The target is an EthD family reductase from the Terrabacteria group. Its sequence is: MVKIVAFVRKKDDLTQDAFRAYWQDHHANVVAALPGLRKYVQNPALDMGGRREWPYDGVAELWFDDVDAVRVAFDSEEAARVREDEPNFTKAIDWLLATEFPVMG

The starting design is a 66-residue minibinder: MLSKEEKLRLLRAAKKANHEASFSSIDSIRENVPDSEEQERLVKEVSQIFAAIFFAIAALIEKVKQ

Structure prediction before any mutation:
């Protein structure tokens, strides 16, 4: 199994609540339509009490069977819809493709 | 006379309806606009309209919760 880890920064003009609402209640269903997607988790950033500026507003995790499944998903019409929706609530997305090595649990 | 709970149910139904209309409108554009550059431009513009409606409904939901 492979995983996309996407680091999301919200648009400057959105509150955290508006960003999270759009992400959870609209964009989630756009992403969930991706072919071959096995698991999808949204991780909204938690407030650290102002100790440090948080570099991202959230993290998305998307699991696929393998790299070929990711390529099929990225080339799909559904992925085009994901990319078209991203500017409606984000200003930047950084991502990487990863595998997992469980250390504990 | 609508209760707070009834207002929230109606507004959440409107949010769901807007969400579904966004998908339907984008599907229609993709099916009926053969030029890829014009299609992408229209999809982007229409999705922006539905996003604006989403944020308006969400703001009203928060106002009712107060």
């Amino acid at each position: 199994m492979v995983k996309i880890v996407a680091f999301v920064r919200k648009k400057d003009d959105l509150t955290q609540d508006a960003f999270r609402a759009y992400w959870q209640d609209h964009h989630a269903n756009v992403v969930a339509a991706l072919p071959g997607l096995r698991k999808y988790v949204q991780n909204p950033a938690l407030d650290m009490g102002g100790r440090r500026e948080w570099p991202y507003d959230g993290v998305a995790e998307l699991w696929f069977d393998d790299v070929d499944a990711v390529r099929v998903a990225f080339d799909s019409e559904e992925a085009a819809r994901v990319r078209e929706d991203e500017p409606n609530f984000t200003k930047a997305i950084d991502w990487l493709l990863a595998t997992e090595f469980p250390v504990m649990g | 006379m609508l209760s707070k709970e009834e207002k929230l149910r109606l507004l959440r139904a409107a949010k769901k309806a807007n969400h579904e209309a966004s998908f339907s409108s984008i599907d229609s554009i993709r099916e009926n606009v053969p030029d890829s550059e014009e299609q992408e431009r229209l999809v982007k513009e229409v999705s922006q309209i539905f996003a604006a409606i989403f944020f308006a409904i969400a703001a009203l939901i928060e106002k009712v919760k107060q």

The site is mostly helical. One stretch of the target, from L14 to V30, offers the rings of Y22 and H26 and the acidic D25. Another, from E77 to F89, includes the charged R81 and E84 and the polar N88. The binder meets them with two helices.

All structures and binding effects here are computed predictions, not measurements. Each mutant makes one change to the working design, the best one so far.

## Mutant 1: K44H

Problem: Is binding better after changing K to H at position 44, or not?

Solution: Not. It's predicted to be worse. The lysine, on helix 2, has no lasting target contact, and histidine only grazes the target's E84. The contacts don't explain the loss.

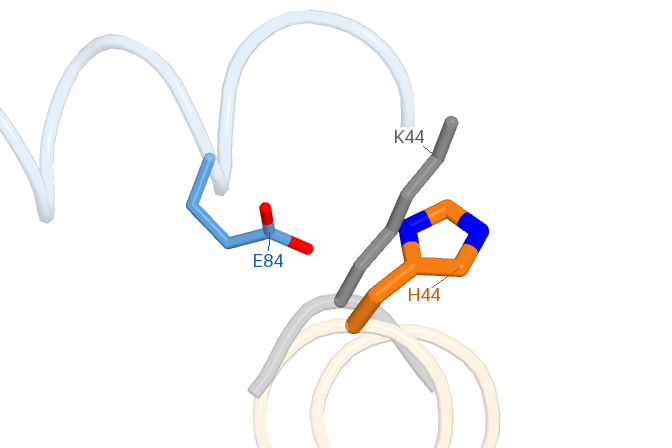
K to H at position 44 beside target E84, with the old side chain gray, the new one orange and the target blue. These views use one predicted model apiece and draw its polar contacts as dashes; only those that persist from model to model count as bonds in the text.

## Mutant 2: F54V

Problem: Does the mutant with F to V at position 54 lose affinity?

Solution: Yes, predicted affinity falls sharply. From helix 2, phenylalanine rests against the target's A21, Y22, D25 and H26. With valine, the binder cannot be placed reliably, probably because the short side chain cannot span that patch.

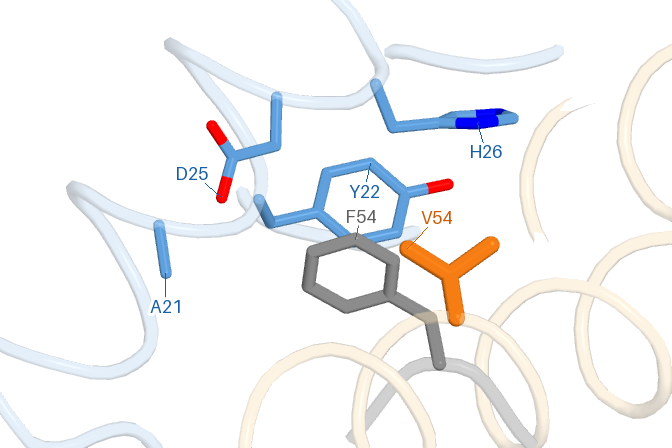
F to V at position 54, with target A21, Y22, D25 and H26.

## Mutant 3: Q48R

Problem: Weaker or stronger: the binder with Q to R at position 48?

Solution: Weaker, in the prediction. Either side chain at this helix 2 position just brushes the target's N88, so the contacts offer no clear reason.

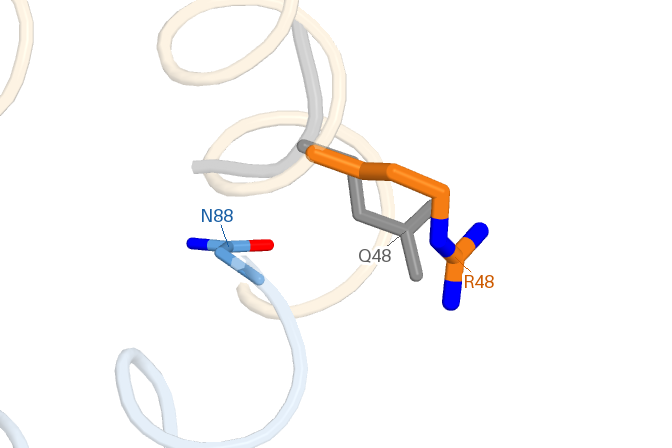
Q to R at position 48, with target N88.

## Mutant 4: A51Y

Problem: True or false: A to Y at position 51 would boost affinity.

Solution: False; computed affinity drops a long way. Alanine on helix 2 tucks against the target's Y22 and N88. Tyrosine leaves no convincing bound arrangement, which suggests there is no room for its ring.

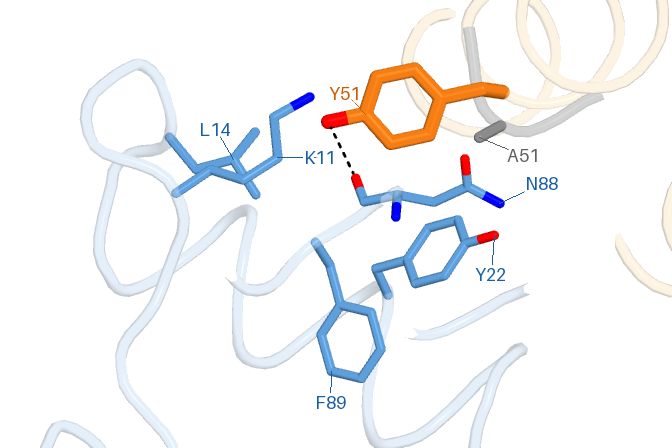
A to Y at position 51, with target residues including Y22, N88 and F89.

## Mutant 5: H19E

Problem: Is binding better after H to E at position 19, or not?

Solution: No, modelled binding is worse. Histidine on helix 1 lies against the target's H26 and N29 and hydrogen bonds to both. Glutamate keeps the bonds, but both it and the binder's F23 lose their packing against N29. A negative charge may also sit poorly near the target's D25.

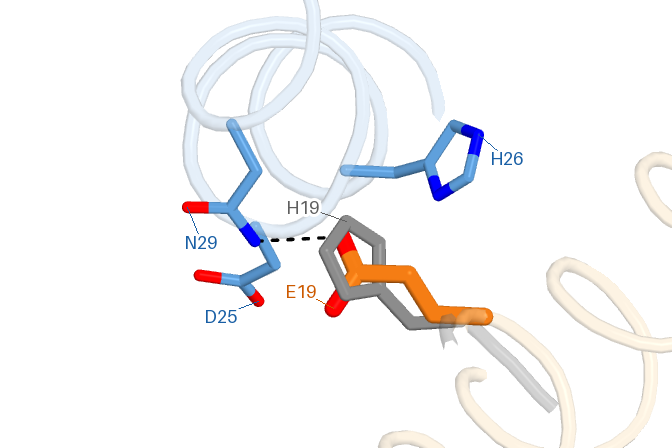
H to E at position 19, with target D25, H26 and N29.

## Mutant 6: V43A

Problem: Does V to A at position 43 cost the binder affinity?

Solution: No, it gains predicted affinity. Valine on helix 2 presses against the target's E84, while alanine hardly reaches it. Perhaps a greasy, branched side chain is a poor neighbor for a carboxylate that prefers water. A43 joins the working design.

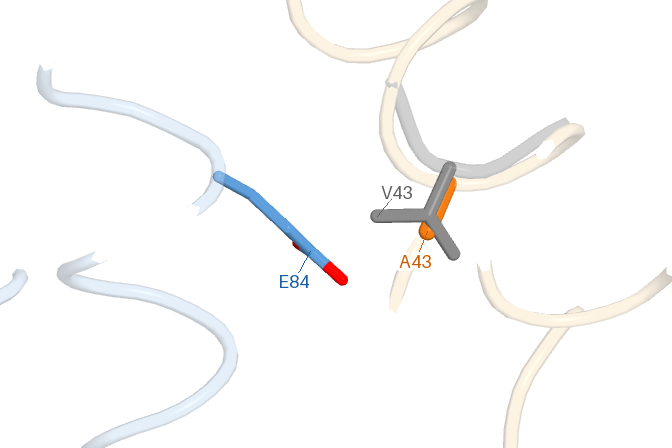
V to A at position 43, with target E84.

## Mutant 7: H19S

Problem: Weaker or stronger: the binder with H to S at position 19?

Solution: Stronger, as computed. Serine keeps the hydrogen bond and packing with the target's H26 and gives up histidine's contacts with N29. A small, neutral hydroxyl seems to serve H26 with less crowding. S19 is carried forward.

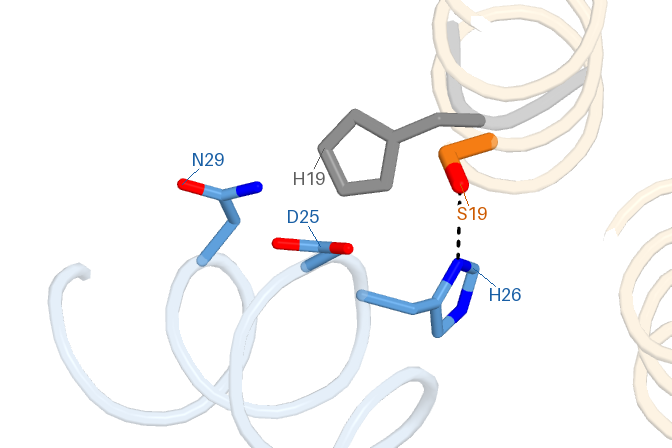
H to S at position 19, with target D25, H26 and N29.

## Mutant 8: Q39R

Problem: True or false: Q to R at position 39 would raise affinity.

Solution: False; predicted affinity stays about level. Neither side chain makes steady contact with the target from this part of helix 2, so the new charge has no obvious partner. The working design keeps Q39.

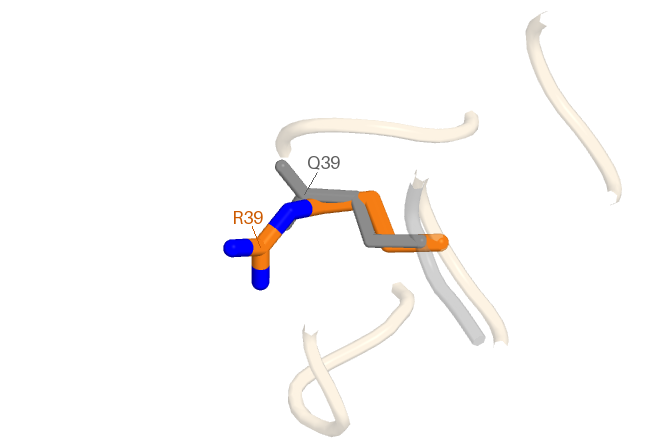
Q to R at position 39, with no target residue close enough to draw.

## Mutant 9: S24A

Problem: Is binding better after S to A at position 24, or not?

Solution: Not better; the prediction is essentially unchanged. Neither residue engages the target from this spot on helix 1. The binder's R30 gains packing against the target's R81, to no evident benefit, and S24 stays.

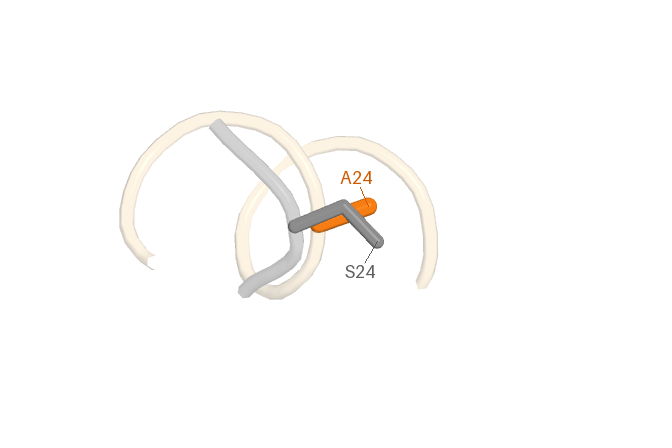
S to A at position 24, with no target residue near enough to show.

## Mutant 10: K15R

Problem: Does the mutant with K to R at position 15 lose affinity?

Solution: No, computed affinity rises. Lysine on helix 1 lies against the target's D25 and forms a salt bridge with it. Arginine keeps the bridge, although neither it nor the binder's F54 now packs against D25. Its broad guanidinium group may pair better with the carboxylate. R15 enters the working design.

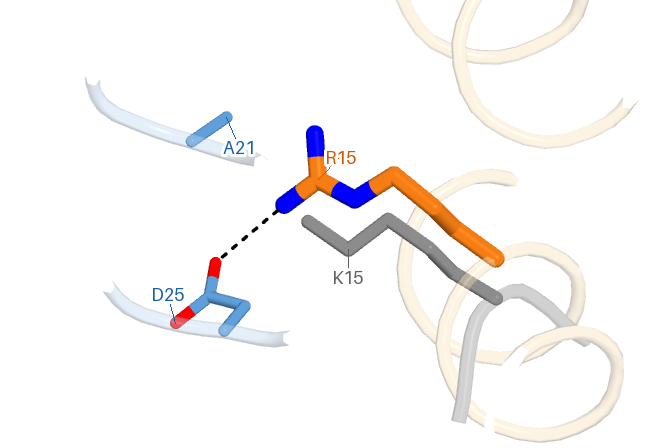
K to R at position 15, with target A21 and D25.

## Mutant 11: A51G

Problem: Weaker or stronger: the binder with A to G at position 51?

Solution: Weaker, by prediction. Without alanine's methyl group, contact with the target's Y22 and N88 becomes faint, though the binder's S47 gains a backbone hydrogen bond with N88. Glycine probably leaves a gap and may also loosen the helix.

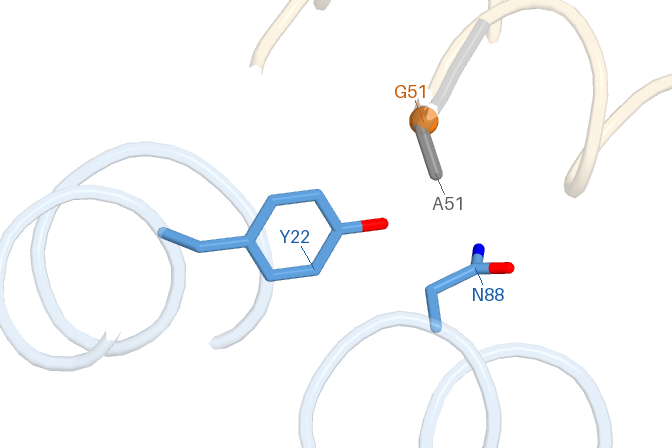
A to G at position 51, with target Y22 and N88.

## Mutant 12: F23N

Problem: True or false: F to N at position 23 would improve affinity.

Solution: False; modelled affinity goes down. Phenylalanine on helix 1 covers the target's H26, N29 and V30. Asparagine trades that for a backbone hydrogen bond with the target's R81, which the binder's I26 now leans on too. These gains apparently cannot replace the ring.

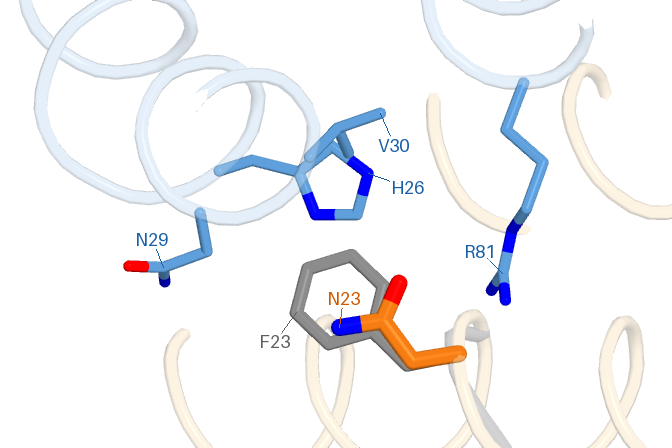
F to N at position 23, with target H26, N29, V30 and R81.

## Mutant 13: A43N

Problem: Is binding better after A to N at position 43, or not?

Solution: Not better; it is predicted to be about the same. Alanine skims the target's E84, whereas asparagine settles against the target's R81, as does the binder's I26. Among other shifts, binder F23 loses target V30, and binder R30 loses its salt bridge to target E77. Gains and losses may cancel, and A43 stays.

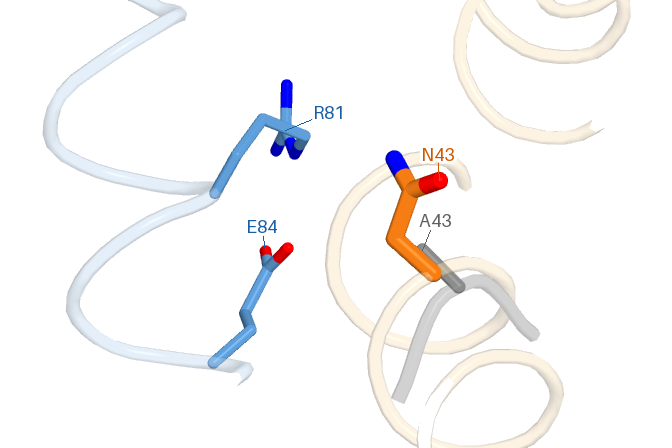
A to N at position 43, with target R81 and E84.

## Mutant 14: S19R

Problem: Does the binder lose affinity with S to R at position 19?

Solution: Yes, the predicted loss is large. Arginine forms a salt bridge with the target's D25 and lies along H26 and N29, but loses serine's hydrogen bond to H26. The contacts alone hardly explain so big a drop. Arginine may crowd the site or compete with the binder's R15 for D25.

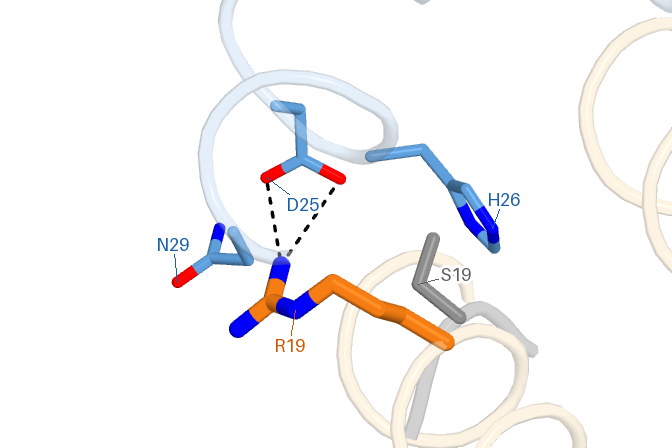
S to R at position 19, with target D25, H26 and N29.

## Mutant 15: E62F

Problem: Weaker or stronger: the binder with E to F at position 62?

Solution: Far weaker, as modelled. Glutamate on helix 2 touches and hydrogen bonds to the target's T15, despite the like charge of the target's D17 nearby. With phenylalanine, no dependable complex emerges. The ring cannot make that bond and probably suits this polar edge badly.

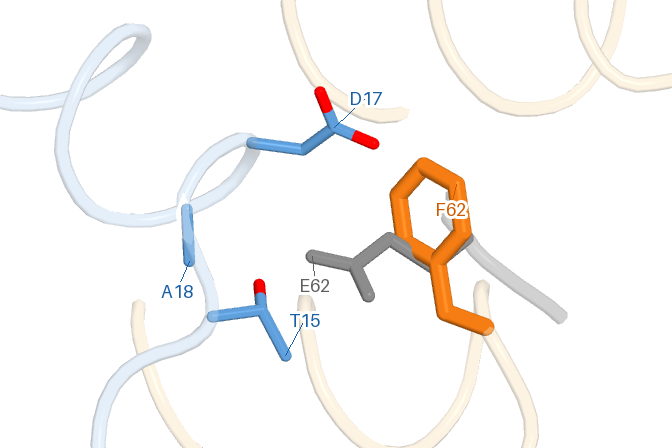
E to F at position 62, with target T15, D17 and A18.

## Mutant 16: F54A

Problem: True or false: F to A at position 54 would boost affinity.

Solution: False; predicted affinity plunges. The ring's packing against the target's A21, Y22 and H26 disappears, and the binder sits differently, with alanine only glancing off the target's N29, A32 and A33. Together with the valine result, this suggests that F54 anchors the binder.

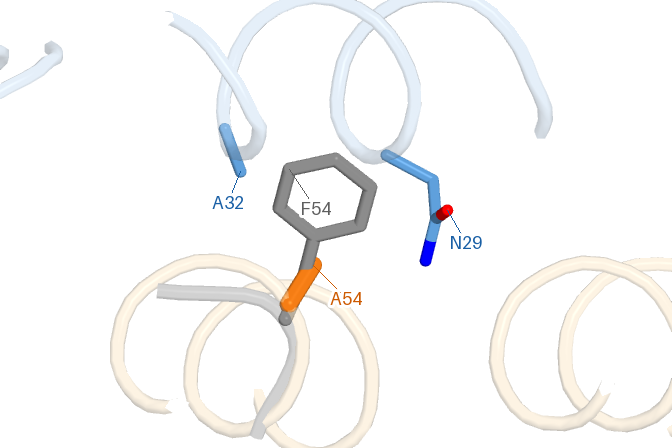
F to A at position 54, with the old binder laid onto the new pose beside target N29 and A32.

## Mutant 17: F23I

Problem: Is binding better after F to I at position 23, or not?

Solution: No, computed binding is worse. Isoleucine scarcely reaches the target's H26, N29 and V30, which phenylalanine covers. Binder S19 gains a hydrogen bond to the backbone of target D25, and binder I26 meets target R81. Even so, the position seems to need the reach of a flat ring as well as hydrophobicity.

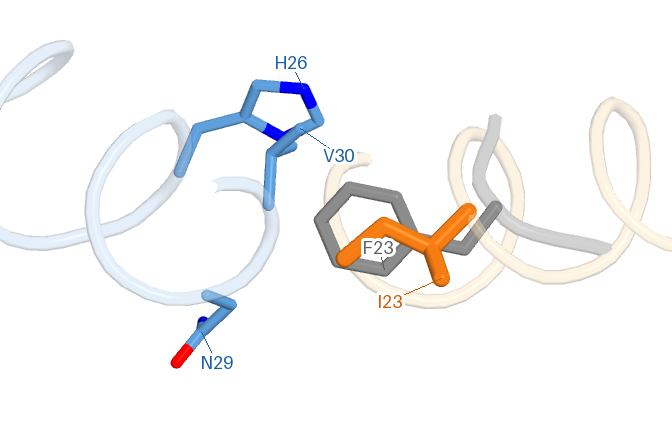
F to I at position 23, with target H26, N29 and V30.

## Mutant 18: A51N

Problem: Does the mutant with A to N at position 51 lose affinity?

Solution: Yes, a great deal in the prediction. Asparagine keeps alanine's packing against the target's Y22 and N88 and adds hydrogen bonds to both, while binder K65 gains a salt bridge to target D17. But binder S47 loses its hydrogen bond to N88, binder R30 loses its bridge to target E77, and binder E40 nears the like-charged target E84. The extra bulk probably disturbs the wider fit.

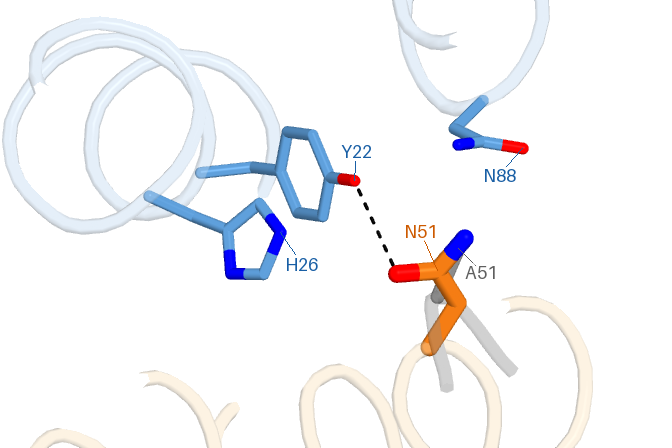
A to N at position 51, with target Y22, H26 and N88.

## The final design

The best design carries V to A at position 43, H to S at position 19 and K to R at position 15. It is predicted to bind far better than the starting design, with a confidently modelled interface.

Its sequence is: MLSKEEKLRLLRAARKANSEASFSSIDSIRENVPDSEEQERLAKEVSQIFAAIFFAIAALIEKVKQ

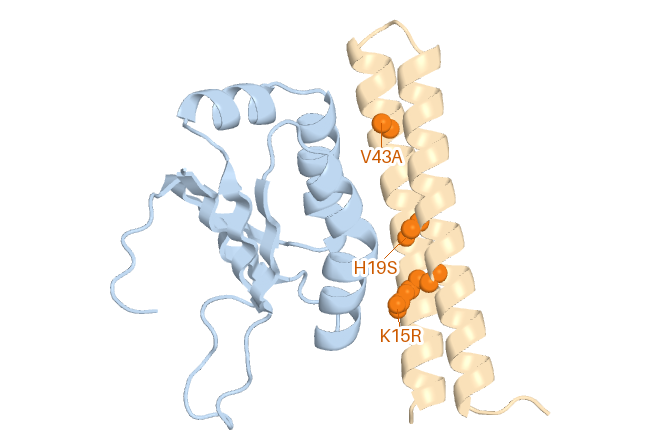
The final complex, with the target pale blue, the binder pale orange and the side chains that differ from the start as orange spheres.

## What this target wants

The predictions favor aromatic rings at binder positions 23 and 54, covering the target helix from A21 to V30. Smaller replacements fare worse at both, especially at 54. Position 51 is best as alanine, fitted against the target's Y22 and N88: glycine appears too small, and asparagine and tyrosine too large. The binder's F55 packs nearby and its S47 hydrogen bonds to the target's N88, though neither is tested by a change.

Around that core, the predictions favor arginine at 15 for the target's D25, a small neutral serine at 19 for its H26, and glutamate over phenylalanine at 62 for its T15. At 43, alanine beats valine, and asparagine does about as well as alanine. They argue against long charged side chains at 19 and, for unclear reasons, against histidine at 44 and arginine at 48. They also warn against adding bulk just to gain a hydrogen bond or salt bridge, since at positions 19 and 51 the new bonds come with much weaker predicted binding.